Researcher: A tryptophan on one of the target's strands lies beside the binder's glycine-rich loop. The target is a DUF4177 domain-containing protein from an Anaerolineae bacterium, possibly just one domain of it: MQRWEYRFIMCEFHEHWRPRWVDGEELSKWKDGPSMFEFSNQLGEKGWELISMHLVKNRYRMVFKRPKAA

The starting design, an 82-residue minibinder, is: ESPVEQLAKMVNTMFGGGAPDIGVDPRVTKETDTEIVIRVDVYDVDDPDDEDNREYNRVRFVRDPDDPEFQIAPIQAIGPDQ

Predicted complex (target, then binder):
């Protein structure tokens, strides 16, 4: 049976939309980090698929999944 | 920690993300050996009654009887009365 692992990204706007929390933990210096677009493509290079994106208040909530090794 | 508790933590992170001003109220609405359904109300902690900022979701977790791991089905947006 295919197993999945998940990643939860919350992005906030500072000059660009940027990841601020990853899996519930705030990134230090997130205001100097990559854009939401750049970060999503970096995750894509590591096999993550974006499966949900939703604007909540002033933030984007993003959910990614990836096949989990057996 | 039970499977329900693990899934409730996952749901909390999924919808709240770690942001302190996003409130998440997960409630189990179905629990069987192979299916757990969680209704998730999301709200603004600073103004919890603001309907413009409330969302309601249903998340289903399903497993085969011989597989100990639940898998998430597609998340469903629902109305406040569902």
């Amino acid at each position: 049976m295919q197993r999945w692992e998940y990643r939860f990204i919350m992005c906030e706007f500072h000059e660009h939309w940027r990841p601020r929390w990853v899996d519930g933990e705030e990134l230090s210096k997130w205001k100097d980090g990559p854009s939401m677009f750049e970060f999503s493509n970096q995750l894509g290079e590591k096999g993550w698929e974006l499966i949900s994106m939703h604007l909540v208040k002033n933030r984007y909530r993003m959910v990614f999944k990836r096949p989990k090794a057996a | 920690e039970s499977p329900v508790e693990q899934l409730a933590k996952m749901v909390n992170t999924m919808f709240g993300g770690g942001a302190p001003d996003i409130g998440v109220d997960p409630r189990v609405t179905k629990e069987t050996d192979t299916e757990i359904v969680i209704r998730v109300d999301v709200y603004d902690v600073d103004d919890p009654d603001d309907e413009d900022n409330r969302e309601y979701n249903r998340v289903r977790f399903v497993r085969d009887p011989d597989d100990p791991e639940f898998q998430i089905a597609p998340i469903q947006a629902i109305g406040p009365d569902q």

What surrounds that tryptophan?

Modeller: The target's Trp21 belongs to a strand surface that also offers Trp4, Tyr6 and Phe8, along with positively charged Lys57, Arg59 and Arg61. Every structure and outcome here is computed, with no affinity measured.

Researcher: What does G17M do in the binder's glycine-rich loop?

Modeller: Its predicted effect is negative. Gly17 only grazes the target's Met10, Trp21 and Gly24, and with methionine the binder cannot be placed reliably. The loop may need glycine's small size or backbone freedom. The starting design remains the running best.

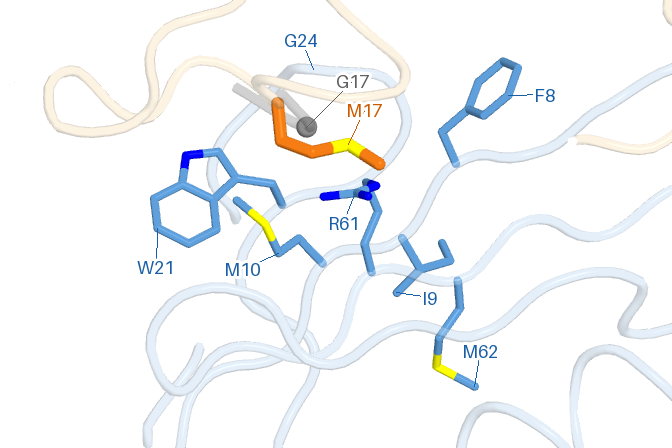
G17M near the target's Met10, Trp21 and Gly24, with the old side chain gray, the new one orange and target residues blue. In every panel, a dashed line is a polar contact in that particular model; the text follows the consensus of the predictions, so the two can differ.

Researcher: And F15L in the binder's first helix, with A19L in the loop?

Modeller: The predicted effect is strongly negative. Phe15 rests against the target's Arg61 and makes a backbone hydrogen bond to it, while Ala19 touches the target's Trp21 and Arg59. The candidate has no dependable binding arrangement. Losing the ring or crowding the loop could each be responsible.

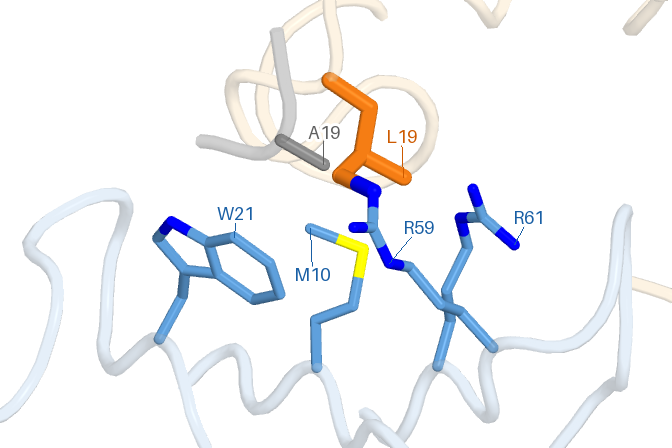
A19L beside the target's Met10, Trp21, Arg59 and Arg61.

Researcher: What about F15K alone?

Modeller: That has a large negative predicted effect, and the binder's placement becomes uncertain. Lysine replaces the ring next to the target's Arg61 with a like charge, so repulsion is a plausible cause.

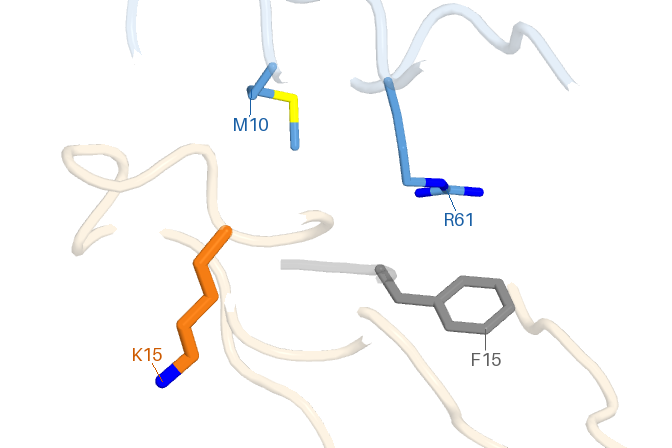
F15K laid onto the earlier design's pose, near the target's Met10 and Arg61.

Researcher: How do the loop substitutions A19S and D21T fare?

Modeller: They come out neutral in the prediction and are not kept. Ser19 still touches the target's Trp21, but Thr21 lacks Asp21's salt bridges to the target's Lys57 and Arg59. The binder shifts, losing other loop and strand contacts while its helix reaches the target's His54, Val56 and Val63, which may compensate.

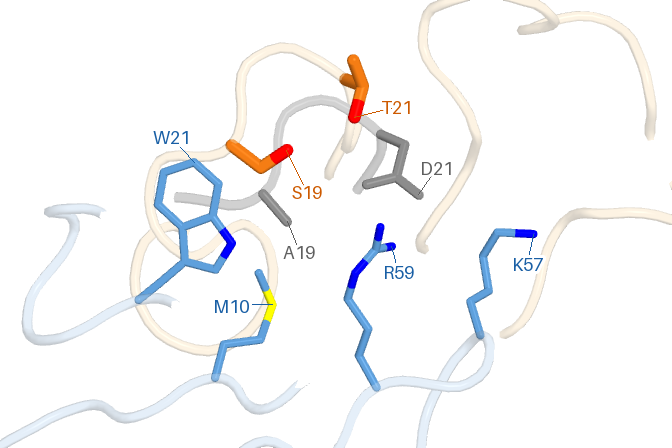
A19S and D21T with the target's Met10, Trp21, Lys57 and Arg59.

Researcher: What of N53D in a binder loop, with V62T on its third strand?

Modeller: The predicted effect is positive, making this the running best. Asn53 has no lasting contact, whereas Asp53 forms a salt bridge and a backbone hydrogen bond with the target's Lys57, which loses its bridge to the binder's Asp21. Position 62 stays off the target either way. The binder's helix also gains contacts with the target's His54, Val56 and Val63. An acid suits this basic loop, but the candidate does not separate the substitutions.

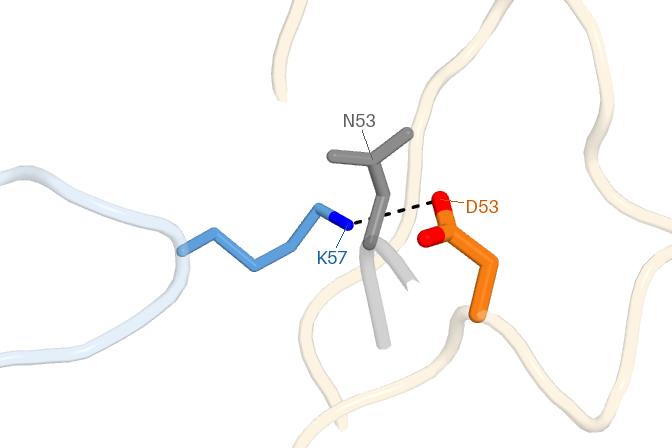
N53D by the target's Lys57, with the old binder laid onto the new pose.

Researcher: On that background, how about M14G in the helix and I75L on the fourth strand?

Modeller: Together they have a strongly negative predicted effect. Met14 lies against the target's Phe8 and Val63, and Ile75 just brushes the target's His54. Afterwards, no trustworthy pose emerges. Glycine removes a hydrophobic side chain and tends to weaken helices, so it is the likelier cause, though leucine may contribute.

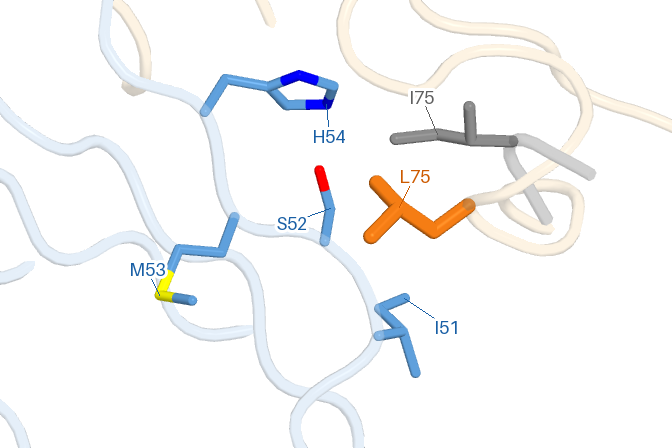
I75L near the target's Ile51, Ser52, Met53 and His54.

Researcher: And D81N, in the binder's tail?

Modeller: The prediction is essentially unchanged, and the running best stands. Neither residue engages the target consistently, so this charge seems to matter little.

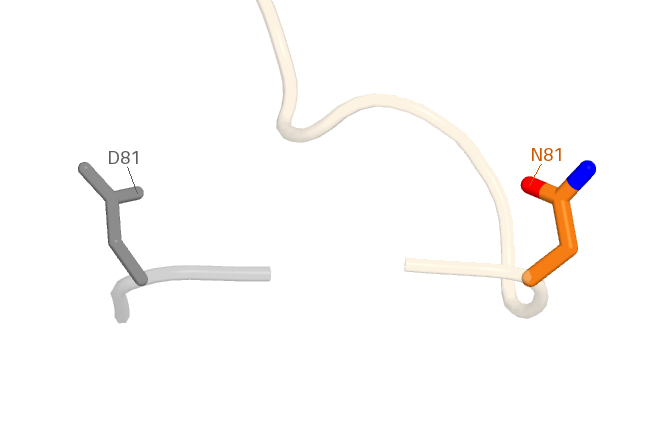
D81N with the old binder laid onto the new pose and no target residue close enough to draw.

Researcher: What happens with F15L and P74S, the latter on the fourth strand?

Modeller: This pair has a positive predicted effect and is carried forward. Leu15 keeps the backbone hydrogen bond to the target's Arg61 but gives up Phe15's packing with the target's His54, Val56 and Arg61. Neither Pro74 nor Ser74 holds a target contact, so contacts do not explain the gain. Serine might regularize the strand by restoring the backbone NH that proline lacks. Leucine's acceptance here also casts suspicion on A19L in the earlier pair, although the background differs.

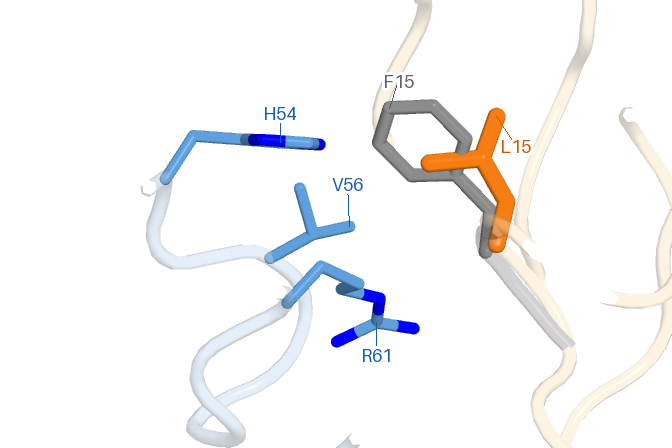
F15L beside the target's His54, Val56 and Arg61.

Researcher: Next, L15M with E69Q in a binder loop?

Modeller: The predicted effect is neutral, so neither is retained. Met15 leans on the target's Arg61 in place of Leu15's backbone hydrogen bond. Gln69 still touches the target's Arg3 but trades Glu69's salt bridge with it for a hydrogen bond to the backbone of the target's Trp4. These exchanges may roughly cancel.

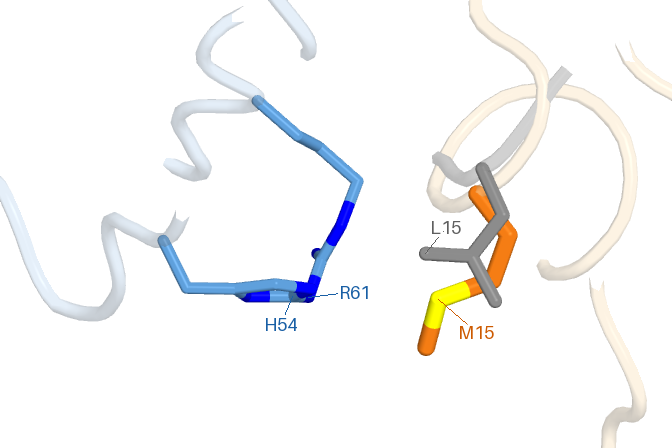
L15M near the target's His54 and Arg61.

Researcher: How does G17Y do alongside I72R on the fourth strand?

Modeller: The predicted effect is heavily negative. Gly17 skims the target around Trp21, while Ile72 has both side-chain contact and a backbone hydrogen bond with the target's Tyr6. The candidate cannot be positioned with confidence. Bulk at 17 would fit the methionine result, but a charge in place of hydrophobic Ile72 could be just as disruptive.

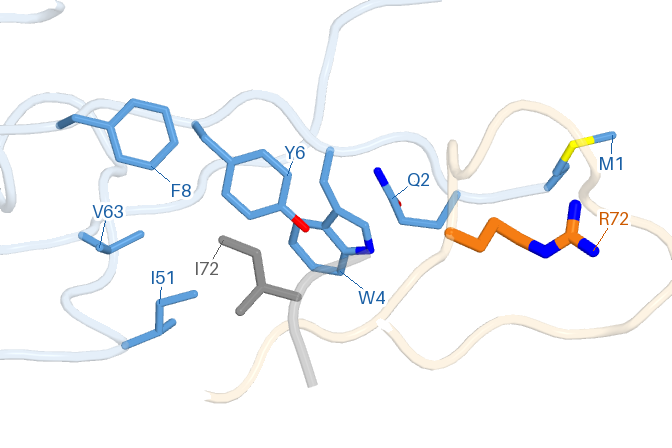
I72R laid onto the earlier design's pose, near the target's Trp4, Tyr6, Phe8 and Val63.

Researcher: And D67N in a binder loop, with I75F?

Modeller: Here the predicted effect is negative. Asp67 sits against the target's Met1, whereas Asn67 merely grazes the target's Arg3. Phe75 presses on the target's Ser52 and His54, which Ile75 hardly reaches, and the binder's Ile22 loses the target's Met10. The larger ring might nudge the binder out of place, but either substitution could carry the cost.

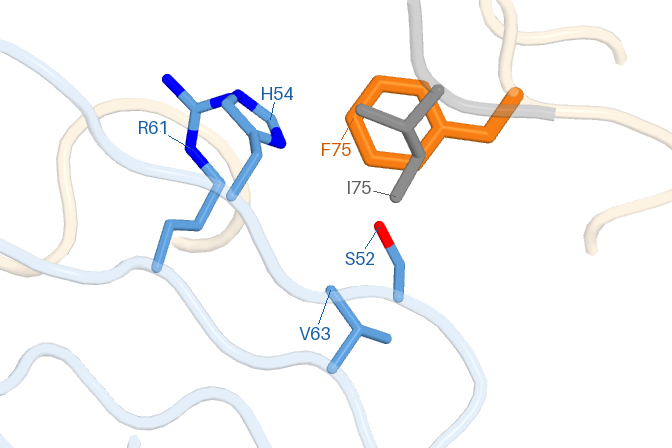
I75F with the target's Ser52, His54, Arg61 and Val63.

Researcher: What about L15F plus Q71F on the fourth strand?

Modeller: A large negative effect is predicted. In the running best, Leu15's backbone bonds to the target's Arg61 and Gln71 lies against the target's Trp4; the candidate has no credible pose. Earlier designs accommodate Phe15, which points toward the ring at 71.

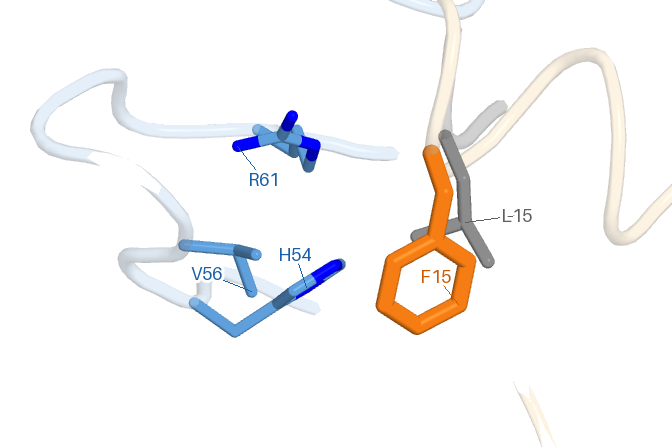
L15F near the target's His54, Val56 and Arg61.

Researcher: What does I38V do on the binder's second strand?

Modeller: It has a negative predicted effect. Neither side chain maintains contact with the target, so the interface offers no explanation. Removing a methyl group may loosen the binder's own fold.

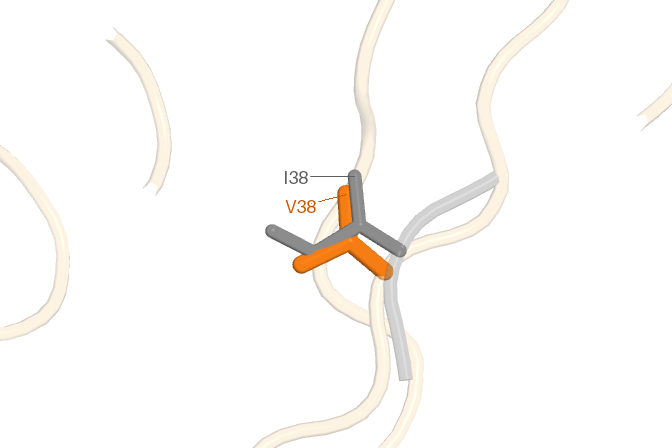
I38V, with no target residue near enough to be drawn.

Researcher: And the helix substitutions M10R and N12T?

Modeller: Their predicted effect is strongly negative. The binder's Met10 nestles against the target's Tyr6 and Phe8, while Arg10 only skims Tyr6, and the binder's Thr13 loses Phe8 too. Position 12 is out of contact before and after. This aromatic patch probably prefers an uncharged, hydrophobic partner, though N12T is not cleared.

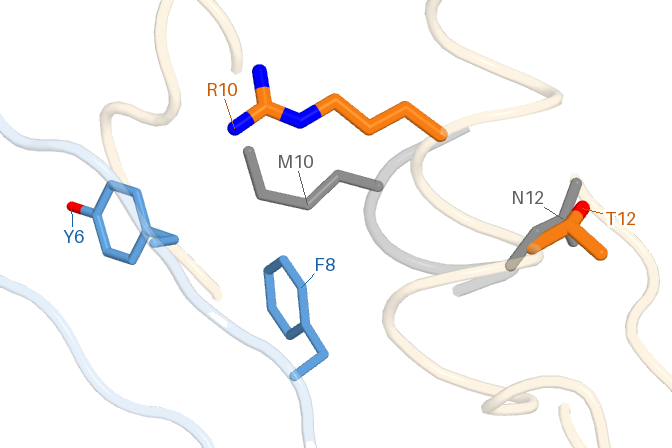
M10R and N12T with the target's Tyr6 and Phe8.

Researcher: How about T13I in the same helix?

Modeller: There is no appreciable predicted effect, and threonine stays. Ile13 touches the target's Phe8 and Asp23 just as Thr13 does. Both are beta-branched, so shape may count for more than the hydroxyl here.

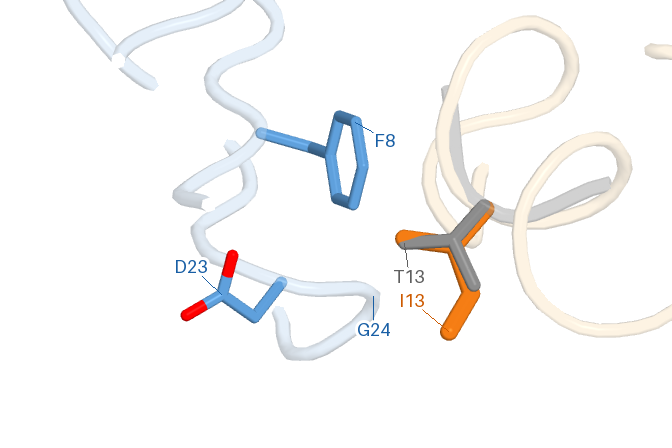
T13I beside the target's Phe8, Asp23 and Gly24.

Researcher: What does L15F do by itself?

Modeller: The predicted effect is positive, and this becomes the running best. Phe15 lies against the target's Arg61 where Leu15 offers a backbone hydrogen bond, plausibly because a flat ring suits arginine's charged group. The binder's Asp44 gains a salt bridge to the target's Lys57 as Asp53 loses its backbone bond there, and the binder's Gln71 bonds to the backbone of the target's Gln2.

This implicates Q71F in the earlier pairing. It also credits P74S, now the only difference from the design that introduced N53D and V62T.

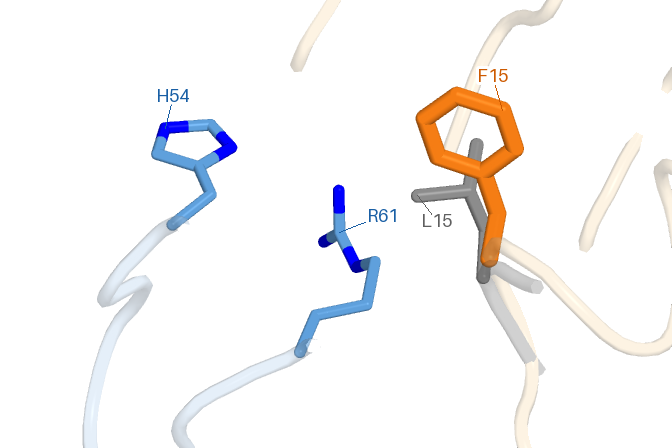
L15F with the target's His54 and Arg61.

Researcher: And F15H?

Modeller: Histidine's predicted effect is negative. It scarcely reaches the target's Arg61, against which Phe15 rests. The binder's Gly18 also loses its backbone hydrogen bond to the target's Trp21, and Asp44 its bridge to the target's Lys57. A smaller, more polar ring seems a poorer partner for the arginine.

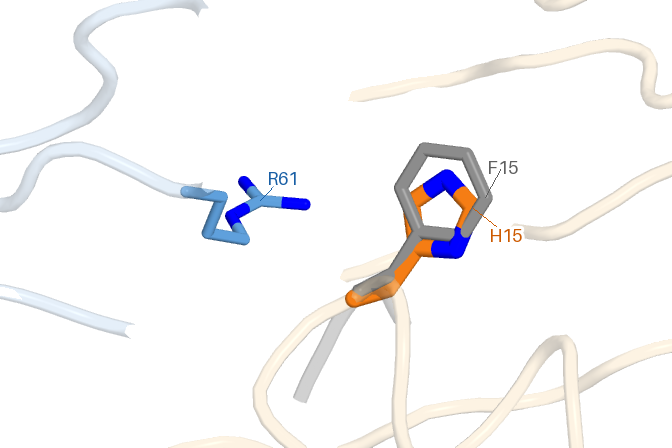
F15H next to the target's Arg61.

Researcher: How does D67W fare?

Modeller: It is neutral in the prediction, leaving the running best in place. Asp67 touches the target's Met1 and forms a salt bridge with the target's Arg3, while Trp67 lies against both. Broader contact may make up for the lost charge.

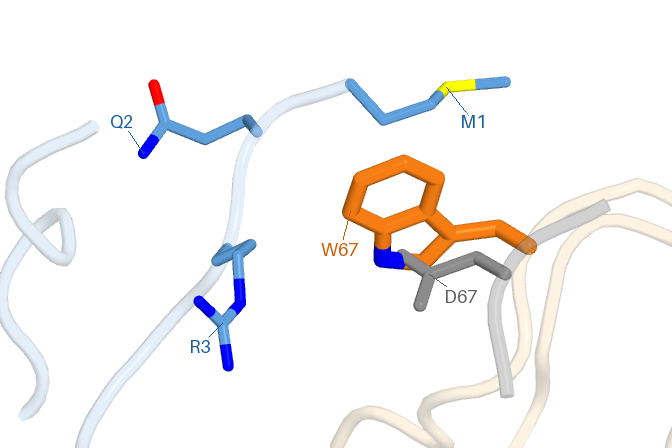
D67W by the target's Met1, Gln2 and Arg3.

Researcher: What about D21L with Q71K?

Modeller: The predicted effect is sharply negative. Asp21 forms a salt bridge with the target's Arg59, and Gln71 hydrogen-bonds to the target's Trp4 and the backbone of its Gln2. The candidate yields no reliable arrangement. An earlier candidate tolerates losing Asp21, so lysine near the target's Arg3 is suspect, but leucine's part is unresolved.

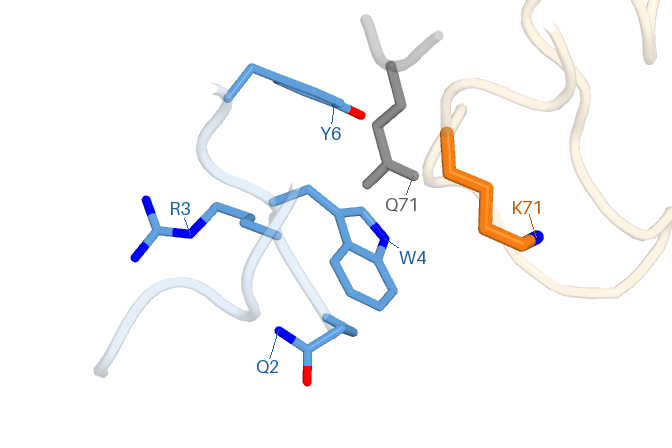
Q71K near the target's Gln2, Arg3, Trp4 and Tyr6.

Researcher: Which design is best overall?

Modeller: The one carrying N53D, V62T and P74S, with Phe15 restored. It is predicted to be far better than the start, and its interface is modelled with confidence: ESPVEQLAKMVNTMFGGGAPDIGVDPRVTKETDTEIVIRVDVYDVDDPDDEDDREYNRVRFTRDPDDPEFQIASIQAIGPDQ

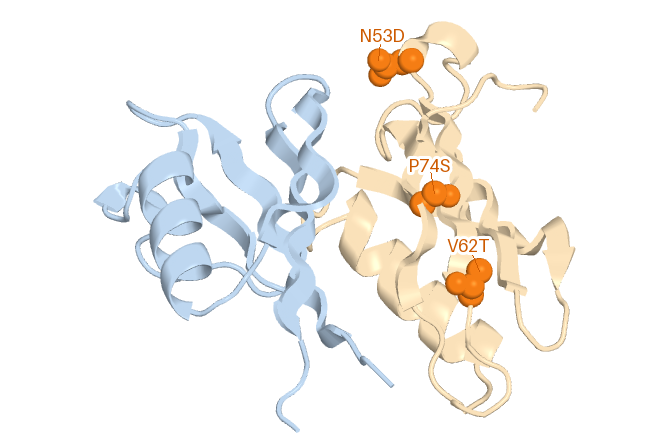
The whole final complex, with the target pale blue, the binder pale orange and side chains that differ from the start as orange spheres.

Researcher: So what does this target want from a binder?

Modeller: The predictions favor hydrophobic helix residues, the binder's Met10 and Met14, over the target's Tyr6 and Phe8 patch, with threonine or isoleucine at 13. Against the target's Arg61 they favor Phe15; leucine and methionine are workable, histidine is poorer and lysine much poorer. Beside the target's Trp21, they favor small residues at binder positions 17 to 19.

The target's basic residues are met by binder acids: Asp44 and Asp53 at Lys57, Asp21 at Arg59, Glu55 at Arg61, Asp67 at Arg3 and Glu69 at Lys68, though those at 21, 67 and 69 appear replaceable. On the fourth strand, the predictions favor Gln71 by the target's Trp4, Ile72 by its Tyr6 and serine over proline at 74, with Ile38 kept within the binder.

They disfavor bulk in the glycine-rich loop and a ring at 71. Glycine at 14 and positive charges at 10, 71 and 72 also look best avoided, although that evidence comes only from paired substitutions.